Engineer: The target is UPF0738 protein YjbL from Heyndrickxia: MRKIIELGRPEWEGDTLVLHCSDPSVSLEHLRPCGQMIVDSDACAFIYLAEVDGEDDYTYLFLPVPVWHGLRSAVLEHKRVVAVSKDAKLELVQLEDEFRYLLENIRGNSNYGNKMLENVEAIFSVE

The starting nanobody, numbered sequentially, is: DVQLVESGGGLVQPGGSLRLSCAASGFSGVISGMGWFRQAPGKEREFIGAIYGNTGSTYYADSEQGRFTISRDNSKNTLYLQMNSLRPEDTAVYYCAKILQAPSPPIRAKDVLYWGQGTLVTVSS

Analyst: All structures and outcomes here are predicted, and none is measured.

Engineer: Nanobody Asn54, in CDR2, hydrogen-bonds to target Asn114. Its Gln101, in CDR3, bonds to the target backbone at Val39 and Asn111 and touches Tyr112. What happens to binding in the Asn54Asp/Gln101Gly variant?

Analyst: It likely goes down, so the starting design remains the template. No reliable pose emerges. Glycine may loosen CDR3, but neither mutation is isolated.

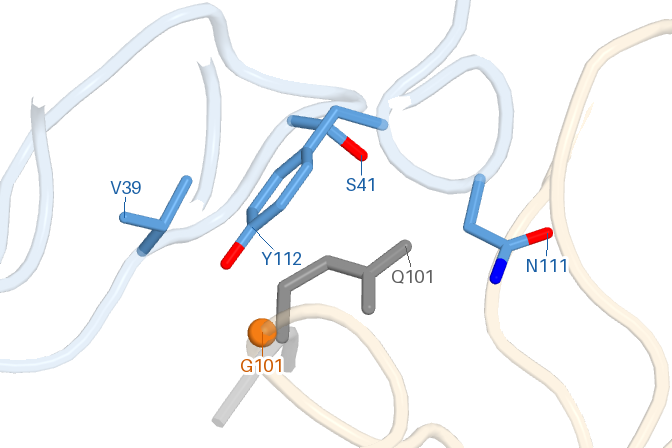
Gln101Gly (old side chain gray, new orange) is shown with target Val39, Ser41, Asn111 and Tyr112 (blue). Here and below, any dashes link polar atoms that lie close in one sampled model; the text follows the consensus of the predictions, so the two can differ.

Engineer: In CDR1, Ser32 hydrogen-bonds to target Ser41 and Asp42, while CDR3's Leu100 nestles against target Ile38, Val39, Asp40, Ile47 and Tyr60. Tell me if Ser32His with Leu100Phe compromises binding.

Analyst: Yes, predicted binding is severely compromised, with no dependable pose. Either ring may be too bulky.

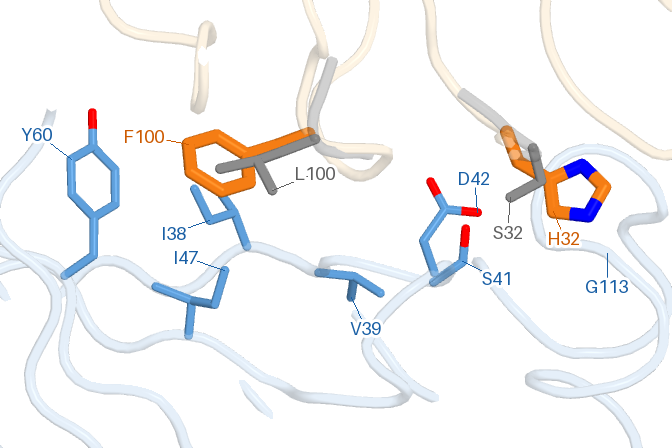
Leu100Phe and Ser32His appear with target Ile38, Ser41, Asp42 and Tyr60.

Engineer: CDR2's Tyr52 rests against target Asn111. Estimate whether Tyr52Ser improves, impairs, or maintains binding.

Analyst: It likely impairs it greatly, leaving the nanobody's placement uncertain. Serine probably cannot replace the ring's broad packing surface.

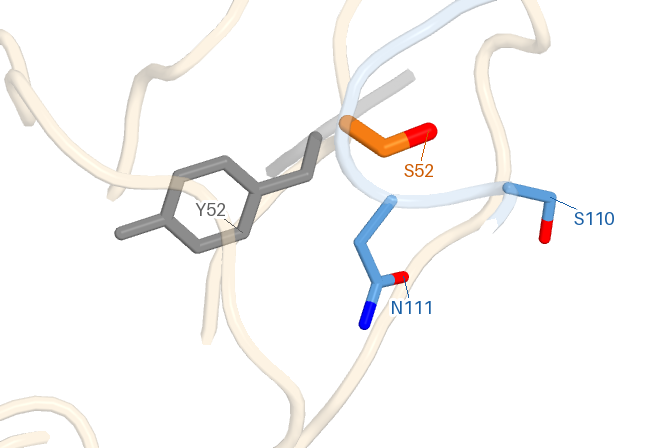
Tyr52Ser is shown with target Ser110 and Asn111.

Engineer: Back at the polar contacts of nanobody Ser32 and the packing of Leu100, how's binding affected by Ser32Asn with Leu100Ala?

Analyst: Negatively, in the prediction. Asparagine adds bonds to the target backbone at Asn111 and Tyr112, but alanine reaches only target Ile38. The lost packing may outweigh those bonds.

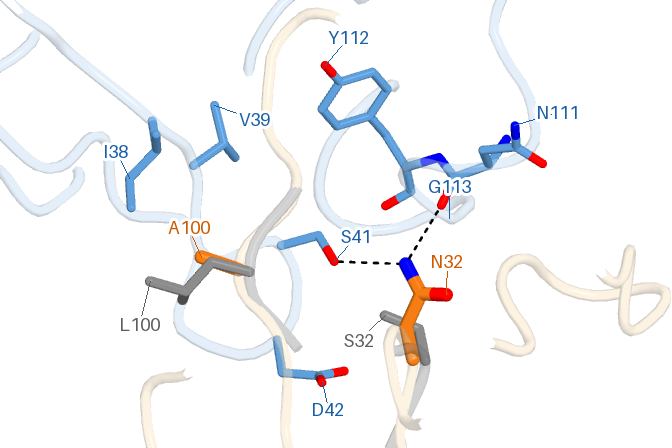
Ser32Asn and Leu100Ala appear with target Ile38, Ser41, Asp42 and Asn111.

Engineer: CDR3's Ala102 just grazes target Tyr112. What happens to binding in the Ala102Ser variant?

Analyst: It likely goes up, and this becomes the template. Serine meets target Ile38, and neighbouring Pro103 gains contact with target Asn105, suggesting a better-seated loop.

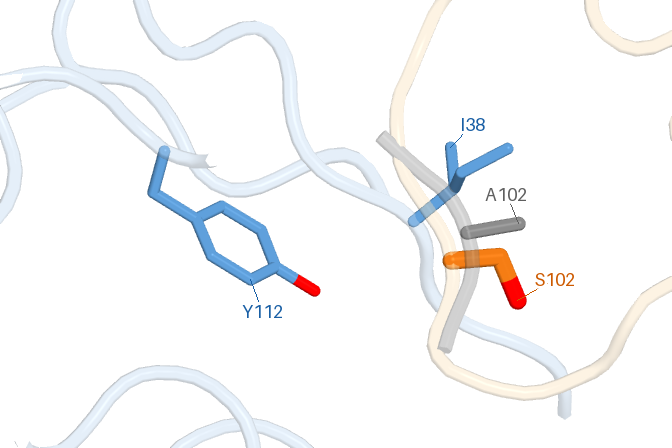
Ala102Ser is shown with target Ile38 and Tyr112.

Engineer: CDR2's Tyr59 hydrogen-bonds to target Asn111, and CDR3's Pro103 lies against the target's helical Tyr101, Leu102 and Asn105. Tell me if Tyr59Asp with Pro103Leu compromises binding.

Analyst: Yes, modelled binding falls sharply, without a trustworthy pose. Losing either the aromatic contact or proline's rigidity could be responsible.

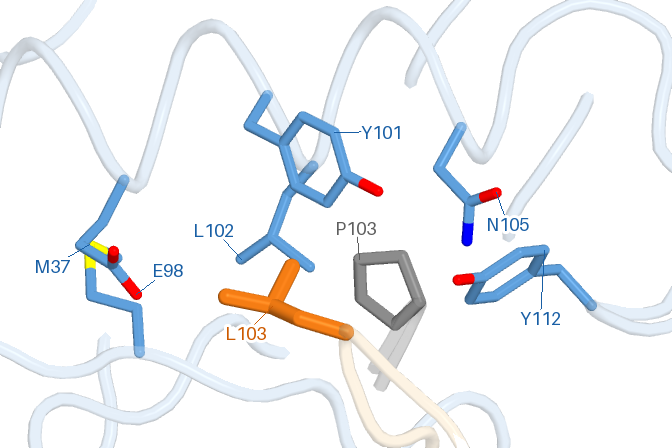
Pro103Leu appears with target Tyr101, Leu102 and Asn105.

Engineer: CDR3's Leu113 touches target Ile4 and Phe62. Estimate whether Leu113Phe improves, impairs, or maintains binding.

Analyst: It likely impairs it greatly. Phenylalanine keeps both partners and also touches target Arg2 and Tyr60, so the contacts don't explain the drop.

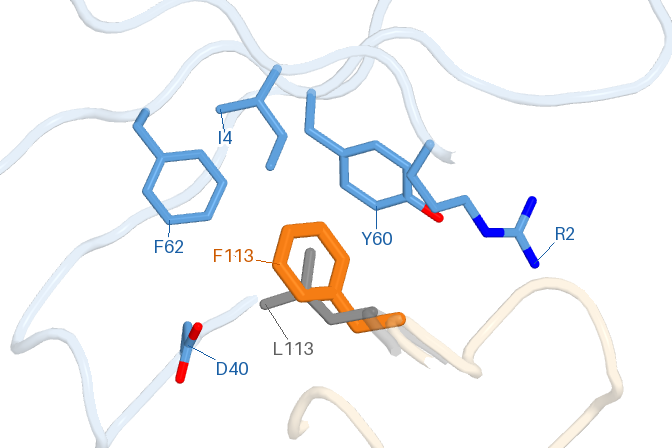
Leu113Phe is shown with target Arg2, Ile4, Tyr60 and Phe62.

Engineer: CDR3's Lys98 forms salt bridges with target Asp40 and Asp42, where nanobody Ser32 also bonds to Asp42. How's binding affected by Ser32Arg with Lys98Arg?

Analyst: Very negatively, as predicted here, and the pose is unresolved. Positive charge suits this acidic patch, but arginine may crowd it.

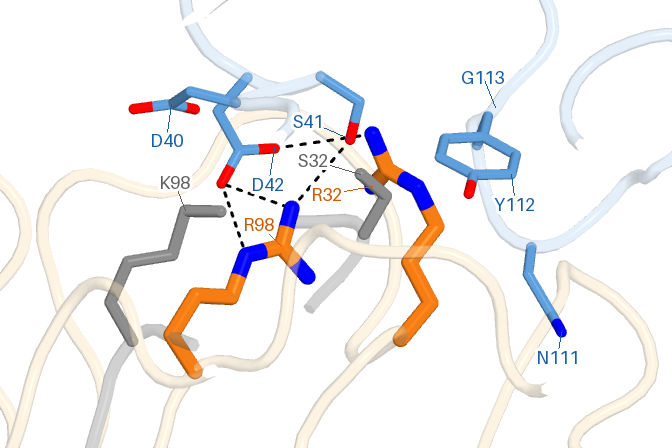
Ser32Arg and Lys98Arg appear with target Asp40, Ser41 and Asp42.

Engineer: CDR1's Ser28 has no lasting target contact, and CDR2's Gly53 shares a backbone hydrogen bond with target Asn111. What happens to binding in the Ser28Ala/Gly53Ala variant?

Analyst: It likely goes up, and both join the template. Neither alanine steadily touches the target, but nanobody Asn54 switches its bond from target Asn114 to Ser110, and nanobody Thr55 engages target Ser110 and Asn111. CDR2 may settle more favorably, though neither mutation can be credited alone.

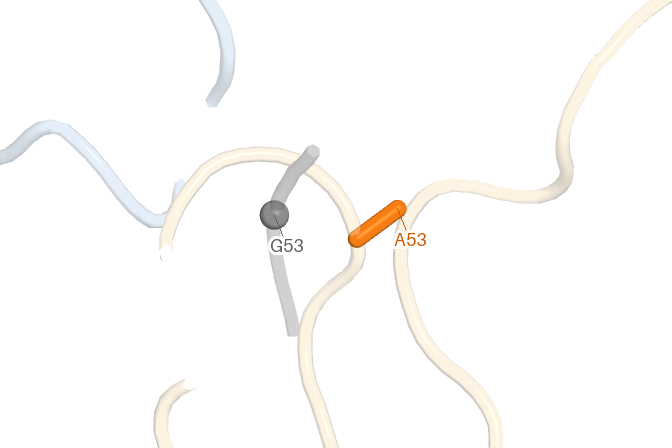
Gly53Ala is shown with the old binder overlaid on the new pose and no target residue close enough to draw.

Engineer: Nanobody Thr55 now holds those contacts, while CDR3's Ala109 bonds through its backbone to target Arg2. Tell me if Thr55Ser with Ala109Glu compromises binding.

Analyst: It doesn't; it strengthens predicted binding, and both enter the template. The contacts are unchanged and leave the gain unexplained.

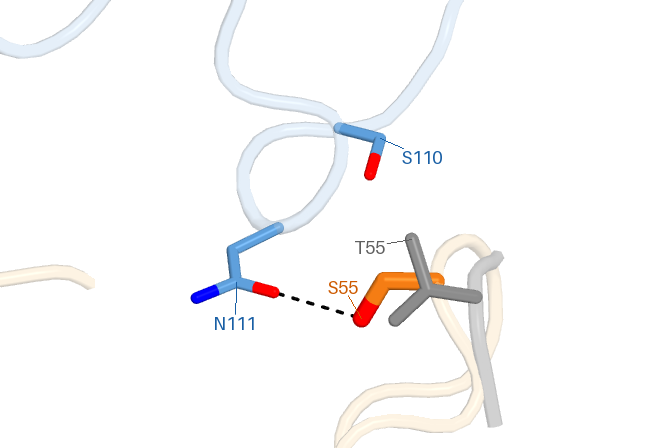
Thr55Ser appears with target Ser110 and Asn111.

Engineer: Nanobody Asn54 bonds to target Ser110 and touches Gly113; nanobody Ser55 lies against target Ser110 and Asn111, bonding to the latter. Estimate whether Asn54Asp with Ser55Asp improves, impairs, or maintains binding.

Analyst: It likely impairs it. The aspartates bond to target Asn114 and Ser110 respectively, but position 55 loses its packing and its bond to target Asn111. Adjacent negative charges may suit this neutral patch poorly.

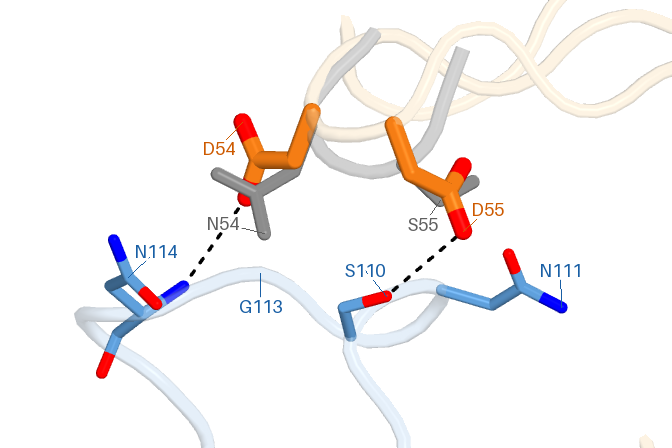
Asn54Asp and Ser55Asp are shown with target Ser110, Asn111, Gly113 and Asn114.

Engineer: Nanobody Glu109 has that backbone bond to target Arg2. How's binding affected by Glu109Val?

Analyst: It isn't, really, in the prediction, so the template keeps glutamate. Valine makes the same bond, as alanine does, suggesting this side chain matters little.

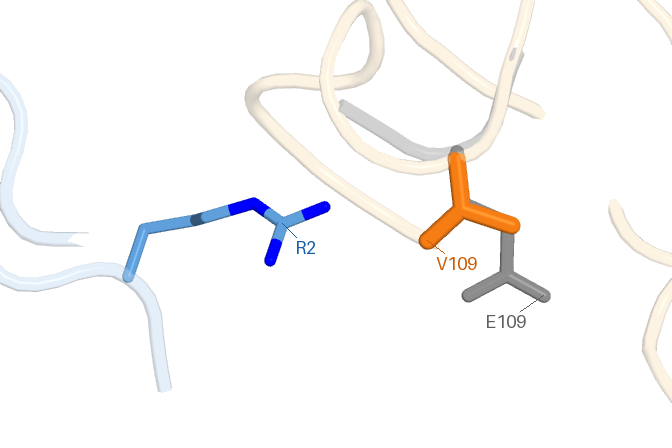
Glu109Val appears with target Arg2.

Engineer: Nanobody Ser32 holds target Asp42 through both side chain and backbone. What happens to binding in the Ser32Tyr variant?

Analyst: It likely goes far down. Tyrosine reaches target Ser41, Asn111, Tyr112 and Gly113 but loses the side-chain bond to Asp42. A small hydroxyl beside that carboxylate seems worth more than extra surface.

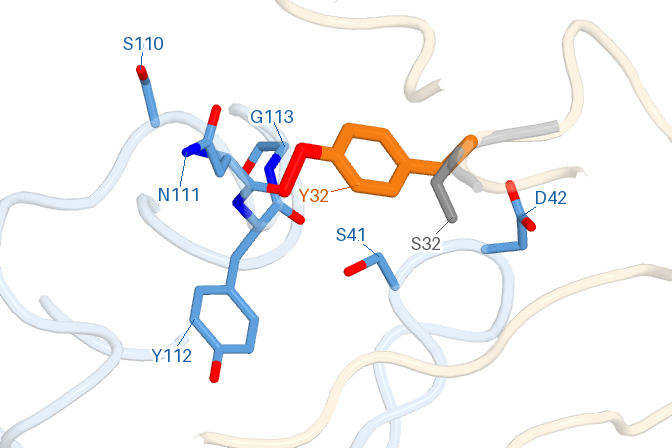
Ser32Tyr is shown with target Ser41, Asp42, Asn111, Tyr112 and Gly113.

Engineer: Nanobody Ser32 and Ser55 bond to target Asp42 and Asn111 respectively. Tell me if Ser32Gly with Ser55Asp compromises binding.

Analyst: Yes, expected binding suffers badly. Glycine keeps only the backbone bond, aspartate bonds to target Ser110 instead, and nanobody Tyr52 leaves target Asn111. Either serine's loss could contribute.

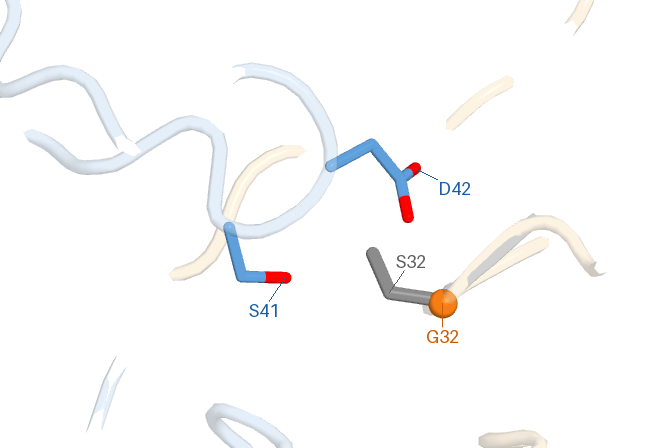
Ser32Gly appears with target Ser41 and Asp42.

Engineer: In CDR3, Ser104 brushes target Tyr101, and Val112 bonds through its backbone to target Arg2. Estimate whether Ser104Asn with Val112Leu improves, impairs, or maintains binding.

Analyst: It likely impairs it. Both contacts persist, and nanobody Lys110 even gains bonds to target Gln36 and Tyr58, so the cause is unclear.

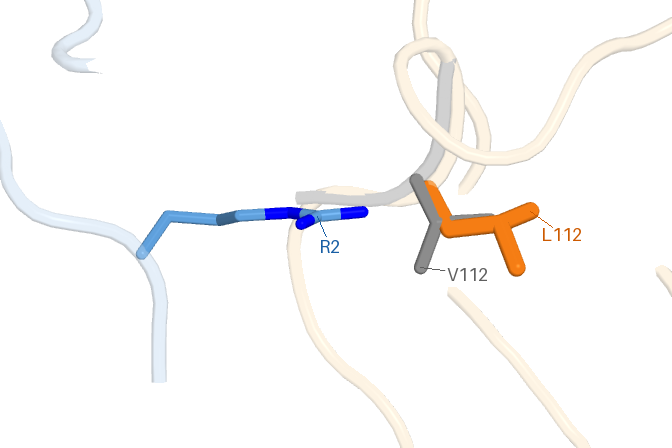
Val112Leu is shown with target Arg2.

Engineer: Nanobody Asn54 engages target Ser110 and Gly113, while CDR3's Lys110 leans on target Tyr58 and makes a backbone bond to Tyr60. How's binding affected by Asn54Ser with Lys110Ser?

Analyst: Negatively, as modelled. Position 110 keeps its contacts, but serine at 54 only skims its partners, perhaps being too short for the hydrogen bond. Losing lysine may also matter.

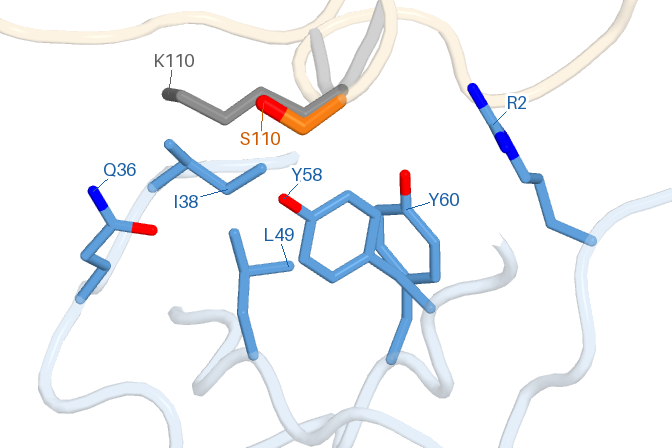
Lys110Ser appears with target Gln36, Tyr58 and Tyr60.

Engineer: CDR2's Ser57 grazes target Asn111, and nanobody Leu100 sits against the target's strands around Ile38. What happens to binding in the Ser57Asn/Leu100Ile variant?

Analyst: It likely drops steeply. Asparagine bonds to target Asn111, but isoleucine retains only target Ile38 and Asp40, and nanobody Gln101 loses bonds to the target backbone at Val39 and Ser41. Branching nearer the backbone may displace the loop.

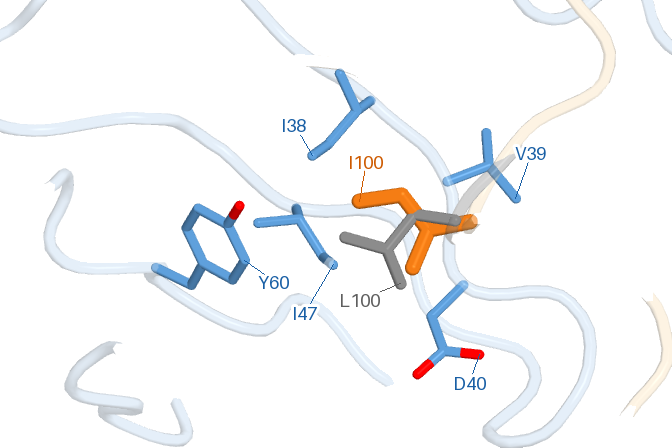
Leu100Ile is shown with target Ile38, Val39, Asp40, Ile47 and Tyr60.

Engineer: Nanobody Leu100 has that same packing, and nearby Ser102 lightly touches target Ile38, Asn105 and Tyr112. Tell me if Leu100His with Ser102Asp compromises binding.

Analyst: Yes, predicted binding is heavily compromised, with no credible pose. A polar ring and a charge may be costly to bury against this largely hydrophobic surface.

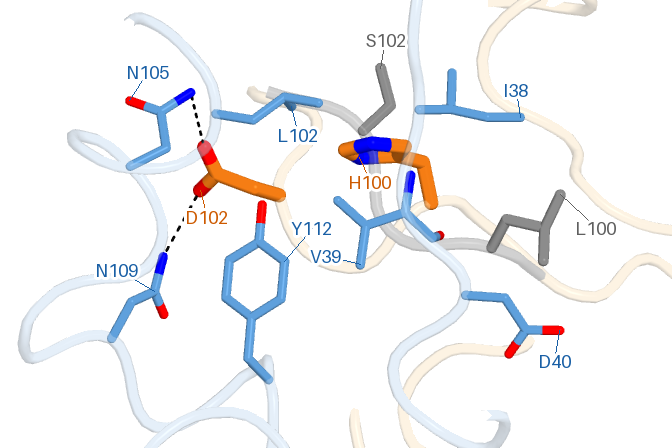
Leu100His and Ser102Asp appear with target Ile38, Asp40, Asn105 and Tyr112.

Engineer: Which variant ranks highest overall?

Analyst: The template carrying Ser28Ala, Gly53Ala, Thr55Ser, Ala102Ser and Ala109Glu. It is predicted to bind far better than the start, with a confidently modelled interface: DVQLVESGGGLVQPGGSLRLSCAASGFAGVISGMGWFRQAPGKEREFIGAIYANSGSTYYADSEQGRFTISRDNSKNTLYLQMNSLRPEDTAVYYCAKILQSPSPPIREKDVLYWGQGTLVTVSS

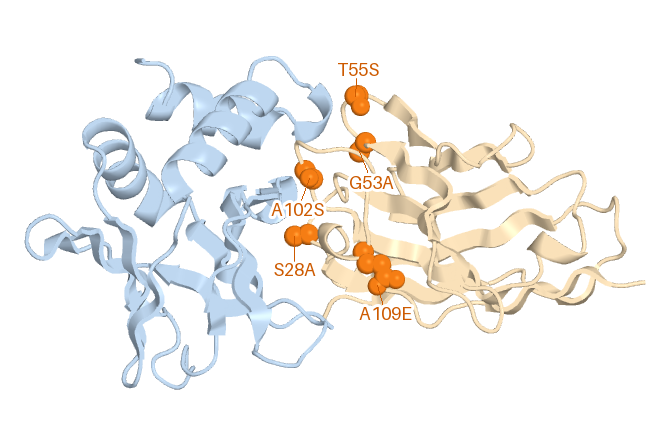
The final complex shows the target in pale blue, the binder in pale orange and the mutated side chains as orange spheres.

Engineer: What does this target want from a binder?

Analyst: The predictions favor a CDR3 with leucine at 100 against the target's strands, glutamine at 101 bonding to its backbone, proline at 103 against its helix, and lysine at 98 pairing with target Asp40 and Asp42, although those preferences rest on contacts and paired mutations. Single mutations support serine over tyrosine at 32, tyrosine over serine at 52, serine over alanine at 102, and leucine over phenylalanine at 113.

Around target Ser110 and Asn111, they favor neutral hydrogen-bonding groups: nanobody Asn54, Ser55 and Tyr59. Position 109 makes its contact through the backbone and appears tolerant. They disfavor bulk at 32, replacing leucine at 100, and aspartates in CDR2, and added contacts alone often fail to improve predicted binding.